Designing a minibinder against a bacterial Aha1-like protein

The binder covers a surface of loops and short helices, where aromatic, methionine and proline side chains lie among charged ones. This surface belongs to a bacterial Activator of Hsp90 ATPase homologue 1/2-like C-terminal domain-containing protein. Every complex here is a computed model, and every outcome is a prediction rather than a measurement.

Target sequence: MTTAADTERRTERTMEKVFEIYIRTTPERLWEAITDTEMRSKYTFGTRIHTEWTPGARVEVGHPRTDGPLSEGEILEVDPPRRLVQTMRALWSDDVKAEGFSRITWEIQAISVDSCRLTVIHDQLREGANDELYGGWPMILSGLKTLLETGELLTTPGSLMYDS

Starting binder, 77 residues: SEAEELFDELIDALENNDKKNSSSVKKIKELAKKAREALKEEDDEKLIDVLKDLLIMAMFFPDFFAKVIKIVRVVQQ

Computed backbone of the complex, before any changes:
Amino acid sequence: MTTAADTERRTERTMEKVFEIYIRTTPERLWEAITDTEMRSKYTFGTRIHTEWTPGARVEVGHPRTDGPLSEGEILEVDPPRRLVQTMRALWSDDVKAEGFSRITWEIQAISVDSCRLTVIHDQLREGANDELYGGWPMILSGLKTLLETGELLTTPGSLMYDS
Amino acid sequence: SEAEELFDELIDALENNDKKNSSSVKKIKELAKKAREALKEEDDEKLIDVLKDLLIMAMFFPDFFAKVIKIVRVVQQ
């Protein structure tokens, strides 16, 4: 596979991972859970997201216990409360840094007055990419669902990080 | 004890993993051994502190993450 000037064409094969869940909530509450730093930290094991939430803005995700950020990226699209598109490059090890940028799309669809379908599409992953990049999605989304439906944290690593 | 058995299982899984030589897996193994030592020394503050760091590193590895969650639940009983 060549990377000549790359940016033309056909270059490398990529893959995507799709995660879809149903949540008893409104689109607005779900949007808040995805974009509010404090809410997000409750189901992402204490991570802190920083961005202006506008197209072109830098995204940085860190954690109080780590040296430096865990990931970096850029906001590509923001259409509250329905759609968010961002890039992401993982930074927590040399192995994941080498994978470069991928794309994460969050789509919220109301199904009824108080239920939504949330679809997370993690694409532009290298064919055979390190599964550290997307392996956390099931637990993160399970934590999100538990938080929104019960008001309580799922008994996961996040509960230790959120303890006062 | 149950916690000691669970740590032994986690460390064994880390040592037999296909990625055992990656920097991520090596760091997770280092933290797991440090936590196990803290458990043996009955140093609860150190155990909890190391478990927090272990959870952050393990969250990207579903199989290790599940094992760490079991340990956390037993330790917090």
């Amino acid at each position: 596979m060549t990377t000549a000037a790359d940016t033309e064409r056909r270059t490398e094969r990529t893959m995507e991972k799709v995660f879809e869940i149903y949540i008893r909530t409104t689109p607005e509450r779900l949007w808040e859970a995805i974009t509010d730093t404090e809410m997000r930290s409750k189901y992402t094991f204490g991570t802190r997201i920083h961005t202006e939430w506008t197209p072109g803005a830098r995204v940085e995700v860190g954690h109080p216990r780590t040296d430096g950020p865990l990931s970096e990226g850029e906001i590509l699209e923001v259409d509250p409360p329905r759609r968010l598109v961002q890039t992401m490059r993982a930074l927590w090890s040399d192995d994941v840094k080498a994978e470069g940028f991928s794309r994460i799309t969050w789509e919220i669809q109301a199904i009824s007055v108080d239920s939504c379908r949330l679809t997370v599409i993690h694409d532009q992953l290298r064919e055979g990419a390190n599964d550290e990049l997307y392996g956390g999605w099931p637990m993160i989304l399970s934590g999100l669902k538990t938080l929104l439906e019960t008001g309580e944290l799922l008994t996961t690593p996040g509960s230790l990080m959120y303890d006062s | 004890s149950e916690a000691e058995e669970l740590f032994d299982e986690l460390i064994d899984a880390l040592e037999n993993n296909d990625k055992k030589n990656s920097s991520s897996v090596k760091k997770i193994k280092e933290l797991a051994k440090k936590a196990r030592e803290a458990l043996k020394e009955e140093d609860d503050e150190k155990l909890i502190d190391v478990l927090k760091d272990l959870l952050i590193m393990a969250m990207f590895f579903p199989d290790f993450f599940a094992k760490v969650i079991k340990i956390v639940r037993v330790v917090q009983q």

Each candidate is made from the incumbent, the best design so far, and compared with it. Mutations carry forward only when a candidate replaces the incumbent. Target residues are marked as such, and all others are the binder's.

1. What does F60I/R73G do to binding? Loop residue F60 rests on target W92, and R73 in helix 4 hydrogen-bonds to the backbone of target T155. Predicted binding is about unchanged. I60 touches target W92 and E132, while G73 gives up the hydrogen bond. Neither original side chain seems essential here, though new contacts with target Y162 may compensate.

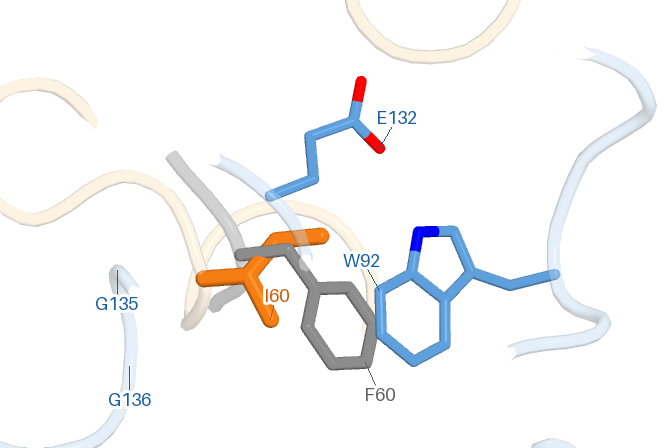
F60I is shown with the old side chain in gray, the new one in orange, and target W92, E132, G135 and G136 in blue. In every panel, a dashed line is a polar contact in that particular model; the discussion ignores those that don't recur across predictions.

2. Would M59R/Q76V help or hurt the interaction? M59 in helix 3 lies against target F45 and T47, and Q76 in helix 4 against target L160. It is predicted to hurt. R59 keeps only target F45, and V76 just grazes target M161. A charge probably suits this largely nonpolar spot less than methionine does, but either mutation could be responsible.

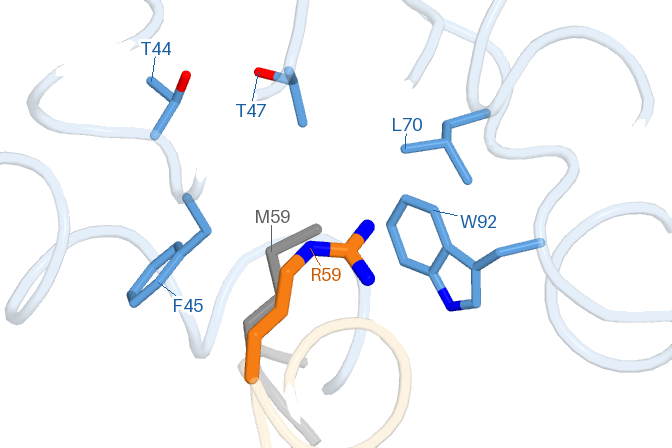
M59R is shown with target F45, T47, L70 and W92.

3. How does S22Y/F61Y alter recognition of the target? Both positions are in loops, with S22 brushing target D95 and F61 resting on target E132. Predicted recognition worsens. Y22 meets target D95 and N130, and Y61 hydrogen-bonds to target E132, but S24 loses its bonds to target S93 and E132. The new contacts may displace better ones.

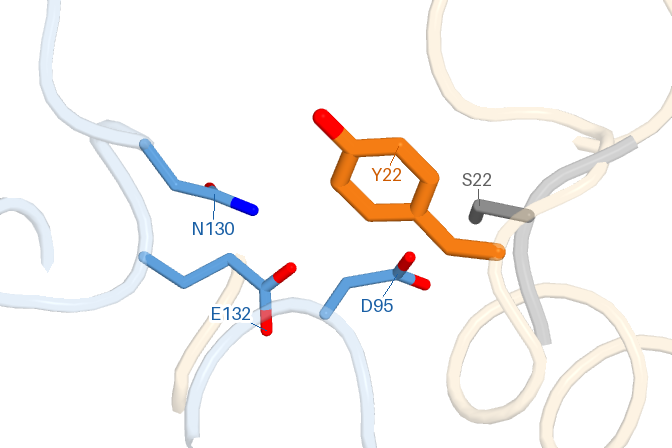
S22Y is shown with target D95, N130 and E132.

4. Does K52H/L55V/I56V leave binding intact? Along helix 3, K52 touches target R65 and M161, L55 touches target P157, and I56 touches target H63 and R65. No, it impairs predicted binding. H52 loses target M161, V55 picks it up, and V56 keeps the same partners. Such similar contacts do not explain the decline.

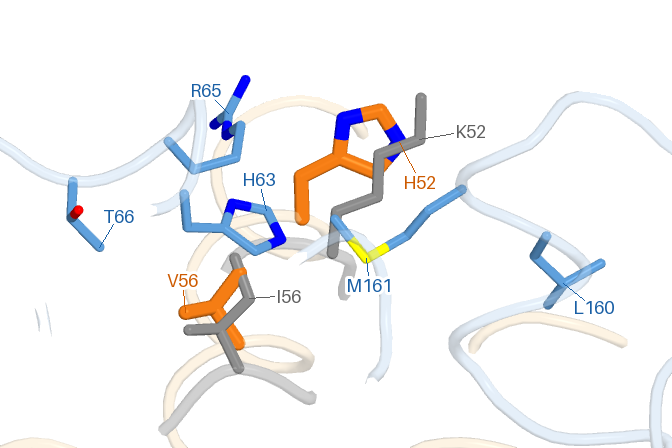
K52H and I56V are shown with target H63, R65 and M161.

5. Is F61P/R73E worth making? F61 leans on target E132, and R73 bonds to the backbone of target T155. Not for binding, as little change is expected. P61 still meets target E132, and E73 settles against target P157. New hydrogen bonds from S23 to target D94 and D95 may offset contacts lost with target N130 and L160.

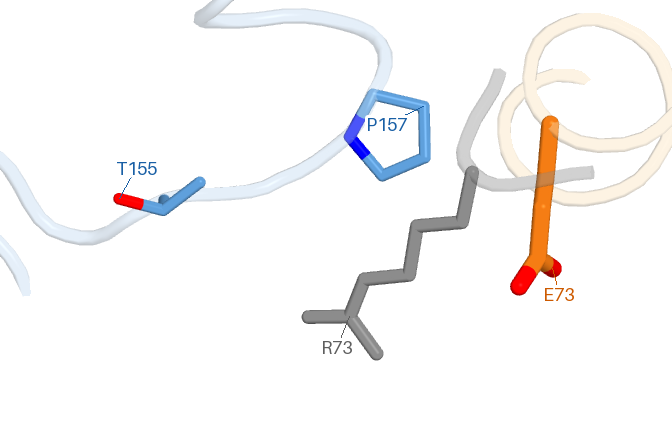
R73E is shown with target T155 and P157.

6. Would S23T/S24Q/F60A hurt the binder's grip? In helix 2, S23 skims target S93, D94 and D95, and S24 hydrogen-bonds to target S93 and E132, while loop residue F60 contacts target W92. No, predicted binding holds steady. T23 stays peripheral, A60 meets target E132, and Q24 lies against target W92 and E132, perhaps covering for the missing ring.

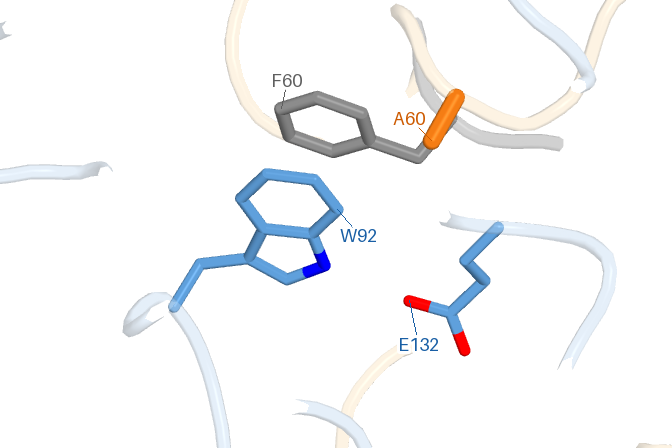
F60A is shown with target W92 and E132.

7. What does K52D/I69S do to binding? K52 holds its positive charge close to target R65, and I69 in helix 4 sits on target P157. It impairs predicted binding. D52 forms a salt bridge with target R65, and S69 still reaches target P157, but Q76 leaves target L160. Losing isoleucine's nonpolar bulk may cost more than the charge pair returns.

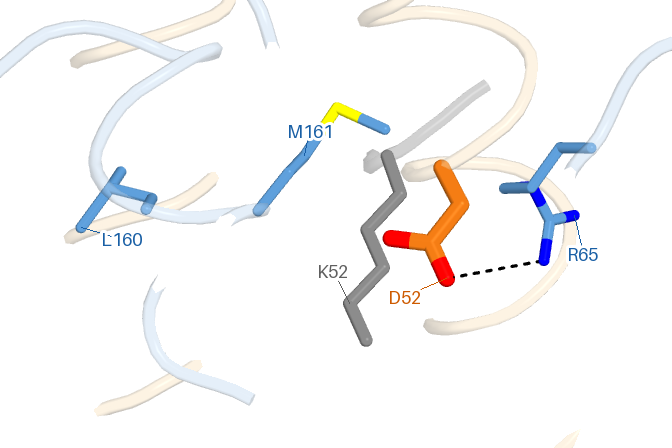
K52D is shown with target R65, L160 and M161.

8. Would K52Q/A66I help or hurt? K52 touches target M161 and the like-charged target R65, while A66 in helix 4 has no stable partner. It is predicted to help, and this candidate becomes the incumbent. Q52 hydrogen-bonds to target R65, D163 and the L160 backbone, I66 reaches target M139, and F60 gains target L70. Relief of repulsion and added hydrophobic contact may both contribute.

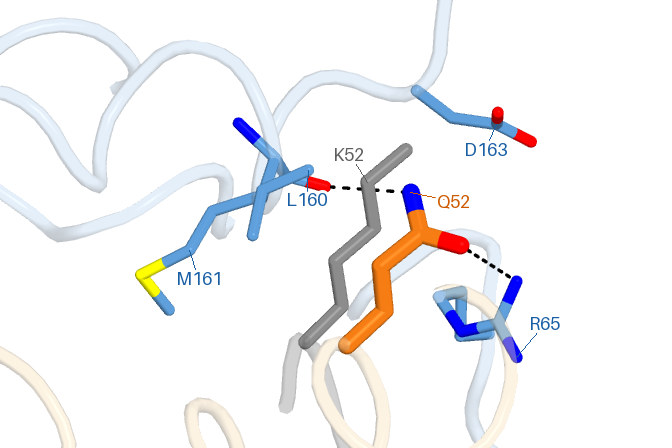
K52Q is shown with target R65, L160, M161 and D163.

9. How does F61Y/V72I alter recognition? F61 contacts target E132, and V72 in helix 4 fits against target P157 and L160. Predicted recognition worsens sharply. Y61 again bonds to target E132, but I72 only grazes target P157, and L55, M59 and F60 each lose a partner. The larger residue at 72 may fit poorly, although F61Y also accompanies the decline in candidate 3.

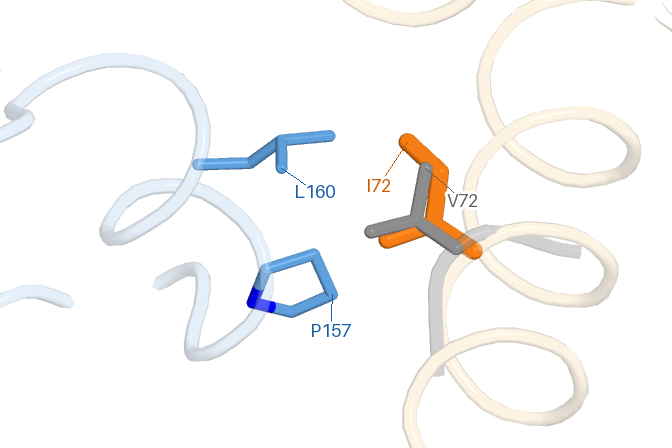
V72I is shown with target P157 and L160.

10. Does I56E/Q76G leave binding intact? I56 lies against target H63 and R65, and Q76 against target L160. No, predicted binding falls greatly. The binder has no reliable placement, so its contacts cannot be read. Burying a carboxylate at 56 could be costly even beside an arginine, and glycine may loosen the end of helix 4.

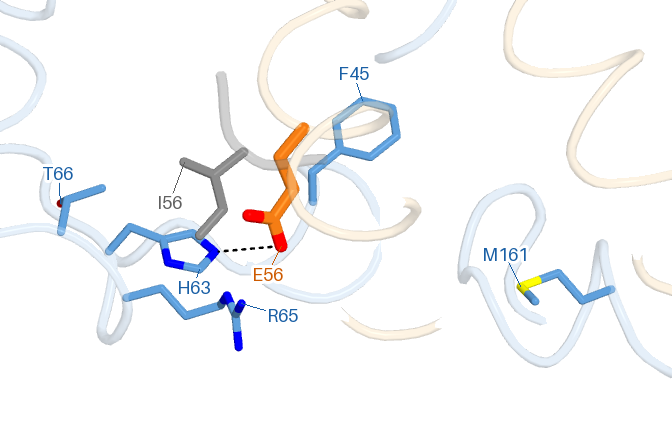
I56E is shown with target F45, H63, R65 and M161.

11. Is I56Q/F60V worth making? I56 contacts target H63 and R65, and F60 spans target L70 and W92. Probably not, since a large loss of binding is predicted. Again the binder's position is uncertain. Smaller residues at 60 are tolerated in candidates 1 and 6, so suspicion falls on polarity at 56, even without a charge.

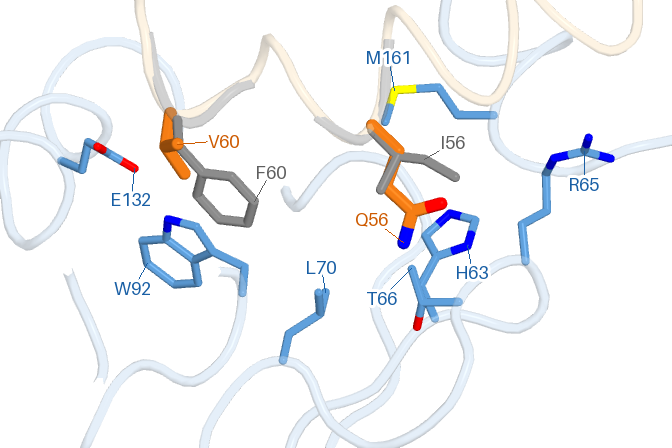
I56Q/F60V is laid onto the incumbent's pose beside target H63, R65, L70 and W92.

12. Would I56V/M57W hurt the binder's grip? I56 rests on target H63 and R65, while its helix 3 neighbor M57 scarcely reaches target W92. No, the predicted grip improves, and both mutations carry forward. V56 preserves the contacts, and W57 lies against target W92. The broad indole ring is the likelier source of the gain, though it is not tested alone.

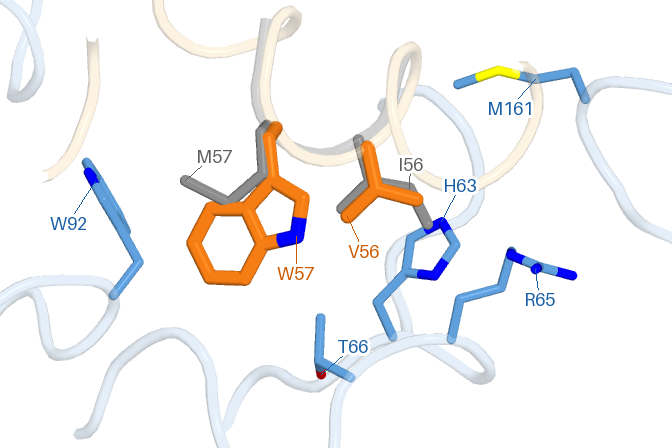
I56V/M57W is shown with target H63, R65 and W92.

13. What does S23L/L55M do to binding? S23 lightly brushes target S93, D94 and D95, and L55 now sits against target L160 and M161. It severely impairs predicted binding. L23 touches target D95 and bonds to it through its own backbone, while M55 moves to target P157. Leucine may suit the acidic patch poorly, and the contacts surrendered at 55 may matter too.

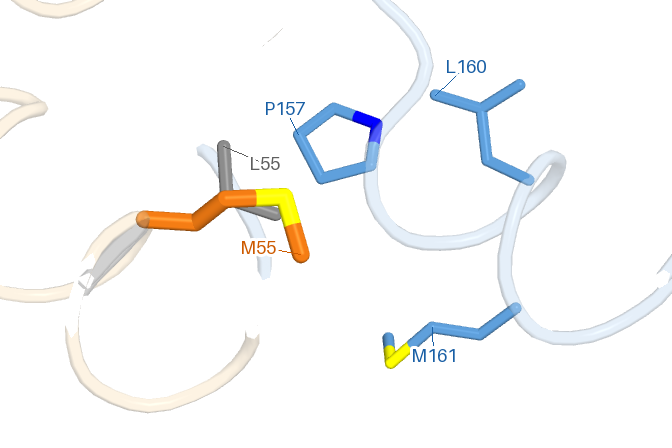
L55M is shown with target P157, L160 and M161.

14. Would D53E/W57V/V72L help or hurt? D53 in helix 3 forms a salt bridge with target R65, W57 contacts target W92, and V72 contacts target P157 and L160. It is predicted to hurt badly. The binder shifts, E53 loses the bridge, and neither V57 nor L72 keeps a stable contact. Several supports disappear together, so the blame cannot be divided.

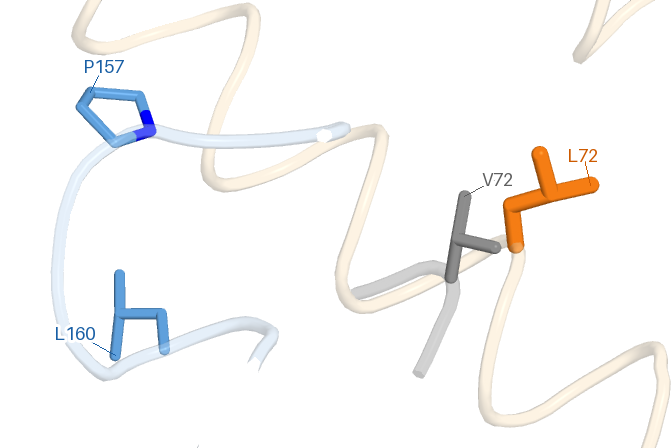
V72L is shown with target P157 and L160.

15. How does S23E/I48V/F65Y alter recognition? S23 skims target S93, D94 and D95, I48 in helix 3 has no regular partner, and F65 in helix 4 touches target F45, M139 and M161. Predicted recognition improves, making this the incumbent. Y65 keeps target F45 and M139 and hydrogen-bonds to the target T155 backbone. E23 bonds to the target D94 backbone despite their like charges, and V48 only brushes target M161. The added hydrogen bonds plausibly explain the gain.

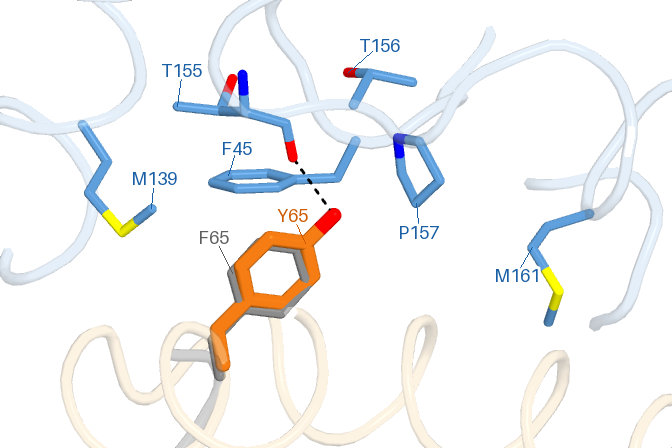
F65Y is shown with target F45, M139, T155 and M161.

16. Does Q52R/D53P leave binding intact? Q52 hydrogen-bonds to target R65 and the target M161 backbone, and D53 pairs with target R65. No, predicted binding drops steeply. R52 puts a positive charge beside target R65, P53 makes no lasting contact, and D49 also loses its salt bridge to that arginine. Repulsion and a proline-strained helix are both plausible causes.

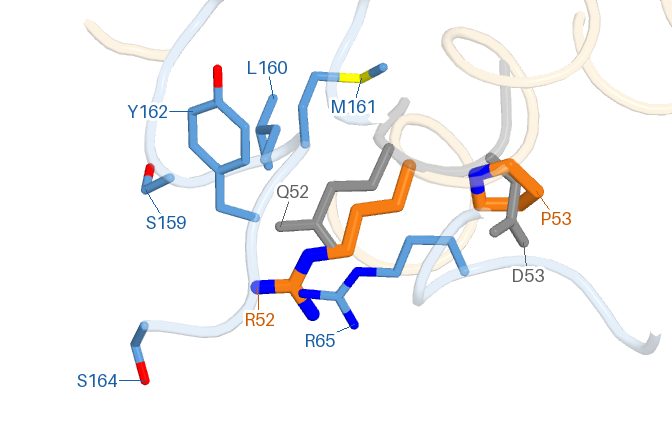
Q52R/D53P is shown with target R65, L160 and M161.

17. Is L51I/F60L worth making? L51 in helix 3 grazes target M161, while F60 now touches target L70, W92 and E132. Probably not, as binding is predicted to fall. I51 meets target M161 more fully, but L60 keeps only target W92, and I66 loses target M139. The ring at 60, replaceable earlier, may matter more now that it has additional partners.

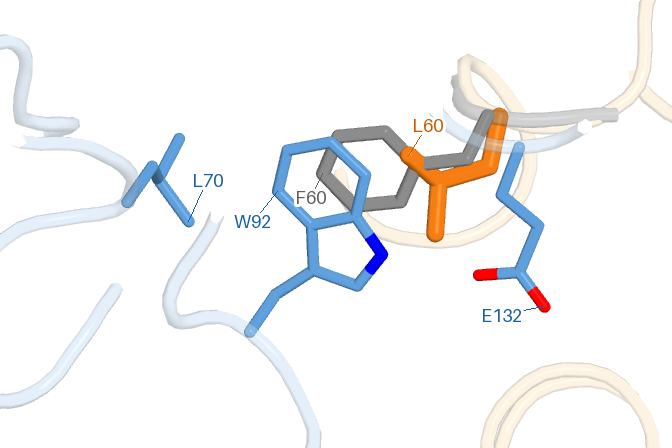
F60L is shown with target L70, W92 and E132.

18. Would K19N/L51W/M59V hurt the binder's grip? Loop residue K19 hydrogen-bonds to target N130 and forms a salt bridge with target D131, L51 brushes target M161, and M59 covers target F45 and T47. Yes, the predicted grip weakens greatly. N19 and W51 find no stable partners, and V59 retains only target F45. The lost charge pair and the shorter reach at 59 may both count.

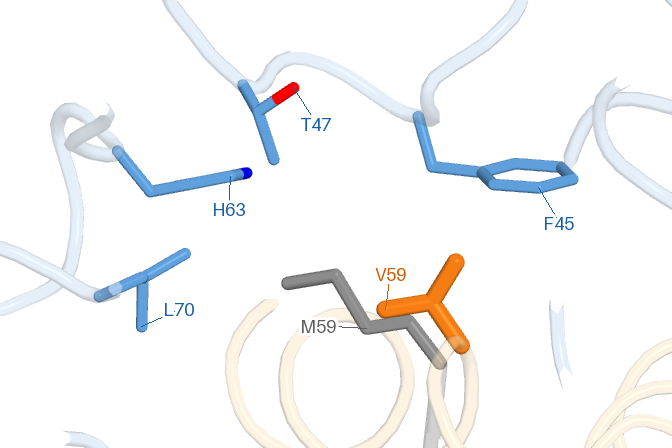
M59V is shown with target F45, T47, H63 and L70.

The best design overall is candidate 15, which carries S23E/I48V/K52Q/I56V/M57W/F65Y/A66I and is predicted to bind far better than the starting binder.

Final sequence: SEAEELFDELIDALENNDKKNSESVKKIKELAKKAREALKEEDDEKLVDVLQDLLVWAMFFPDFYIKVIKIVRVVQQ

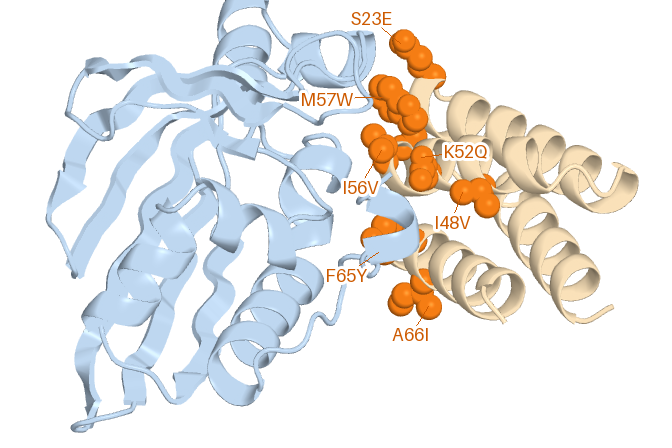
The final complex is shown with the target in pale blue, the binder in pale orange, and side chains that differ from the start as orange spheres.

Because the mutations come in groups, the preferences of single positions remain inferences. The predictions favor a hydrophobic center on helices 3 and 4: valine or isoleucine at 56 against target H63 and R65, tryptophan at 57 on target W92, methionine at 59 across target F45 and T47, and isoleucine at 66 on target M139. L55, I69 and V72 cover the area around target P157 and M161, and phenylalanine appears preferable at 60 once it reaches target L70.

Around that center, they favor matched polar groups. Target R65 is best met by acidic D49 and D53 with neutral, hydrogen-bonding Q52, and target D131 by K19. Y65 and E23 add hydrogen bonds to the target backbone. The predictions argue against polar residues at 56, a positive charge at 52, arginine or valine at 59, and larger side chains at 72. Even conservative replacements of D53 or L55 accompany predicted losses, and a new hydrogen bond or salt bridge is no assurance of a gain when existing contacts are given up with it.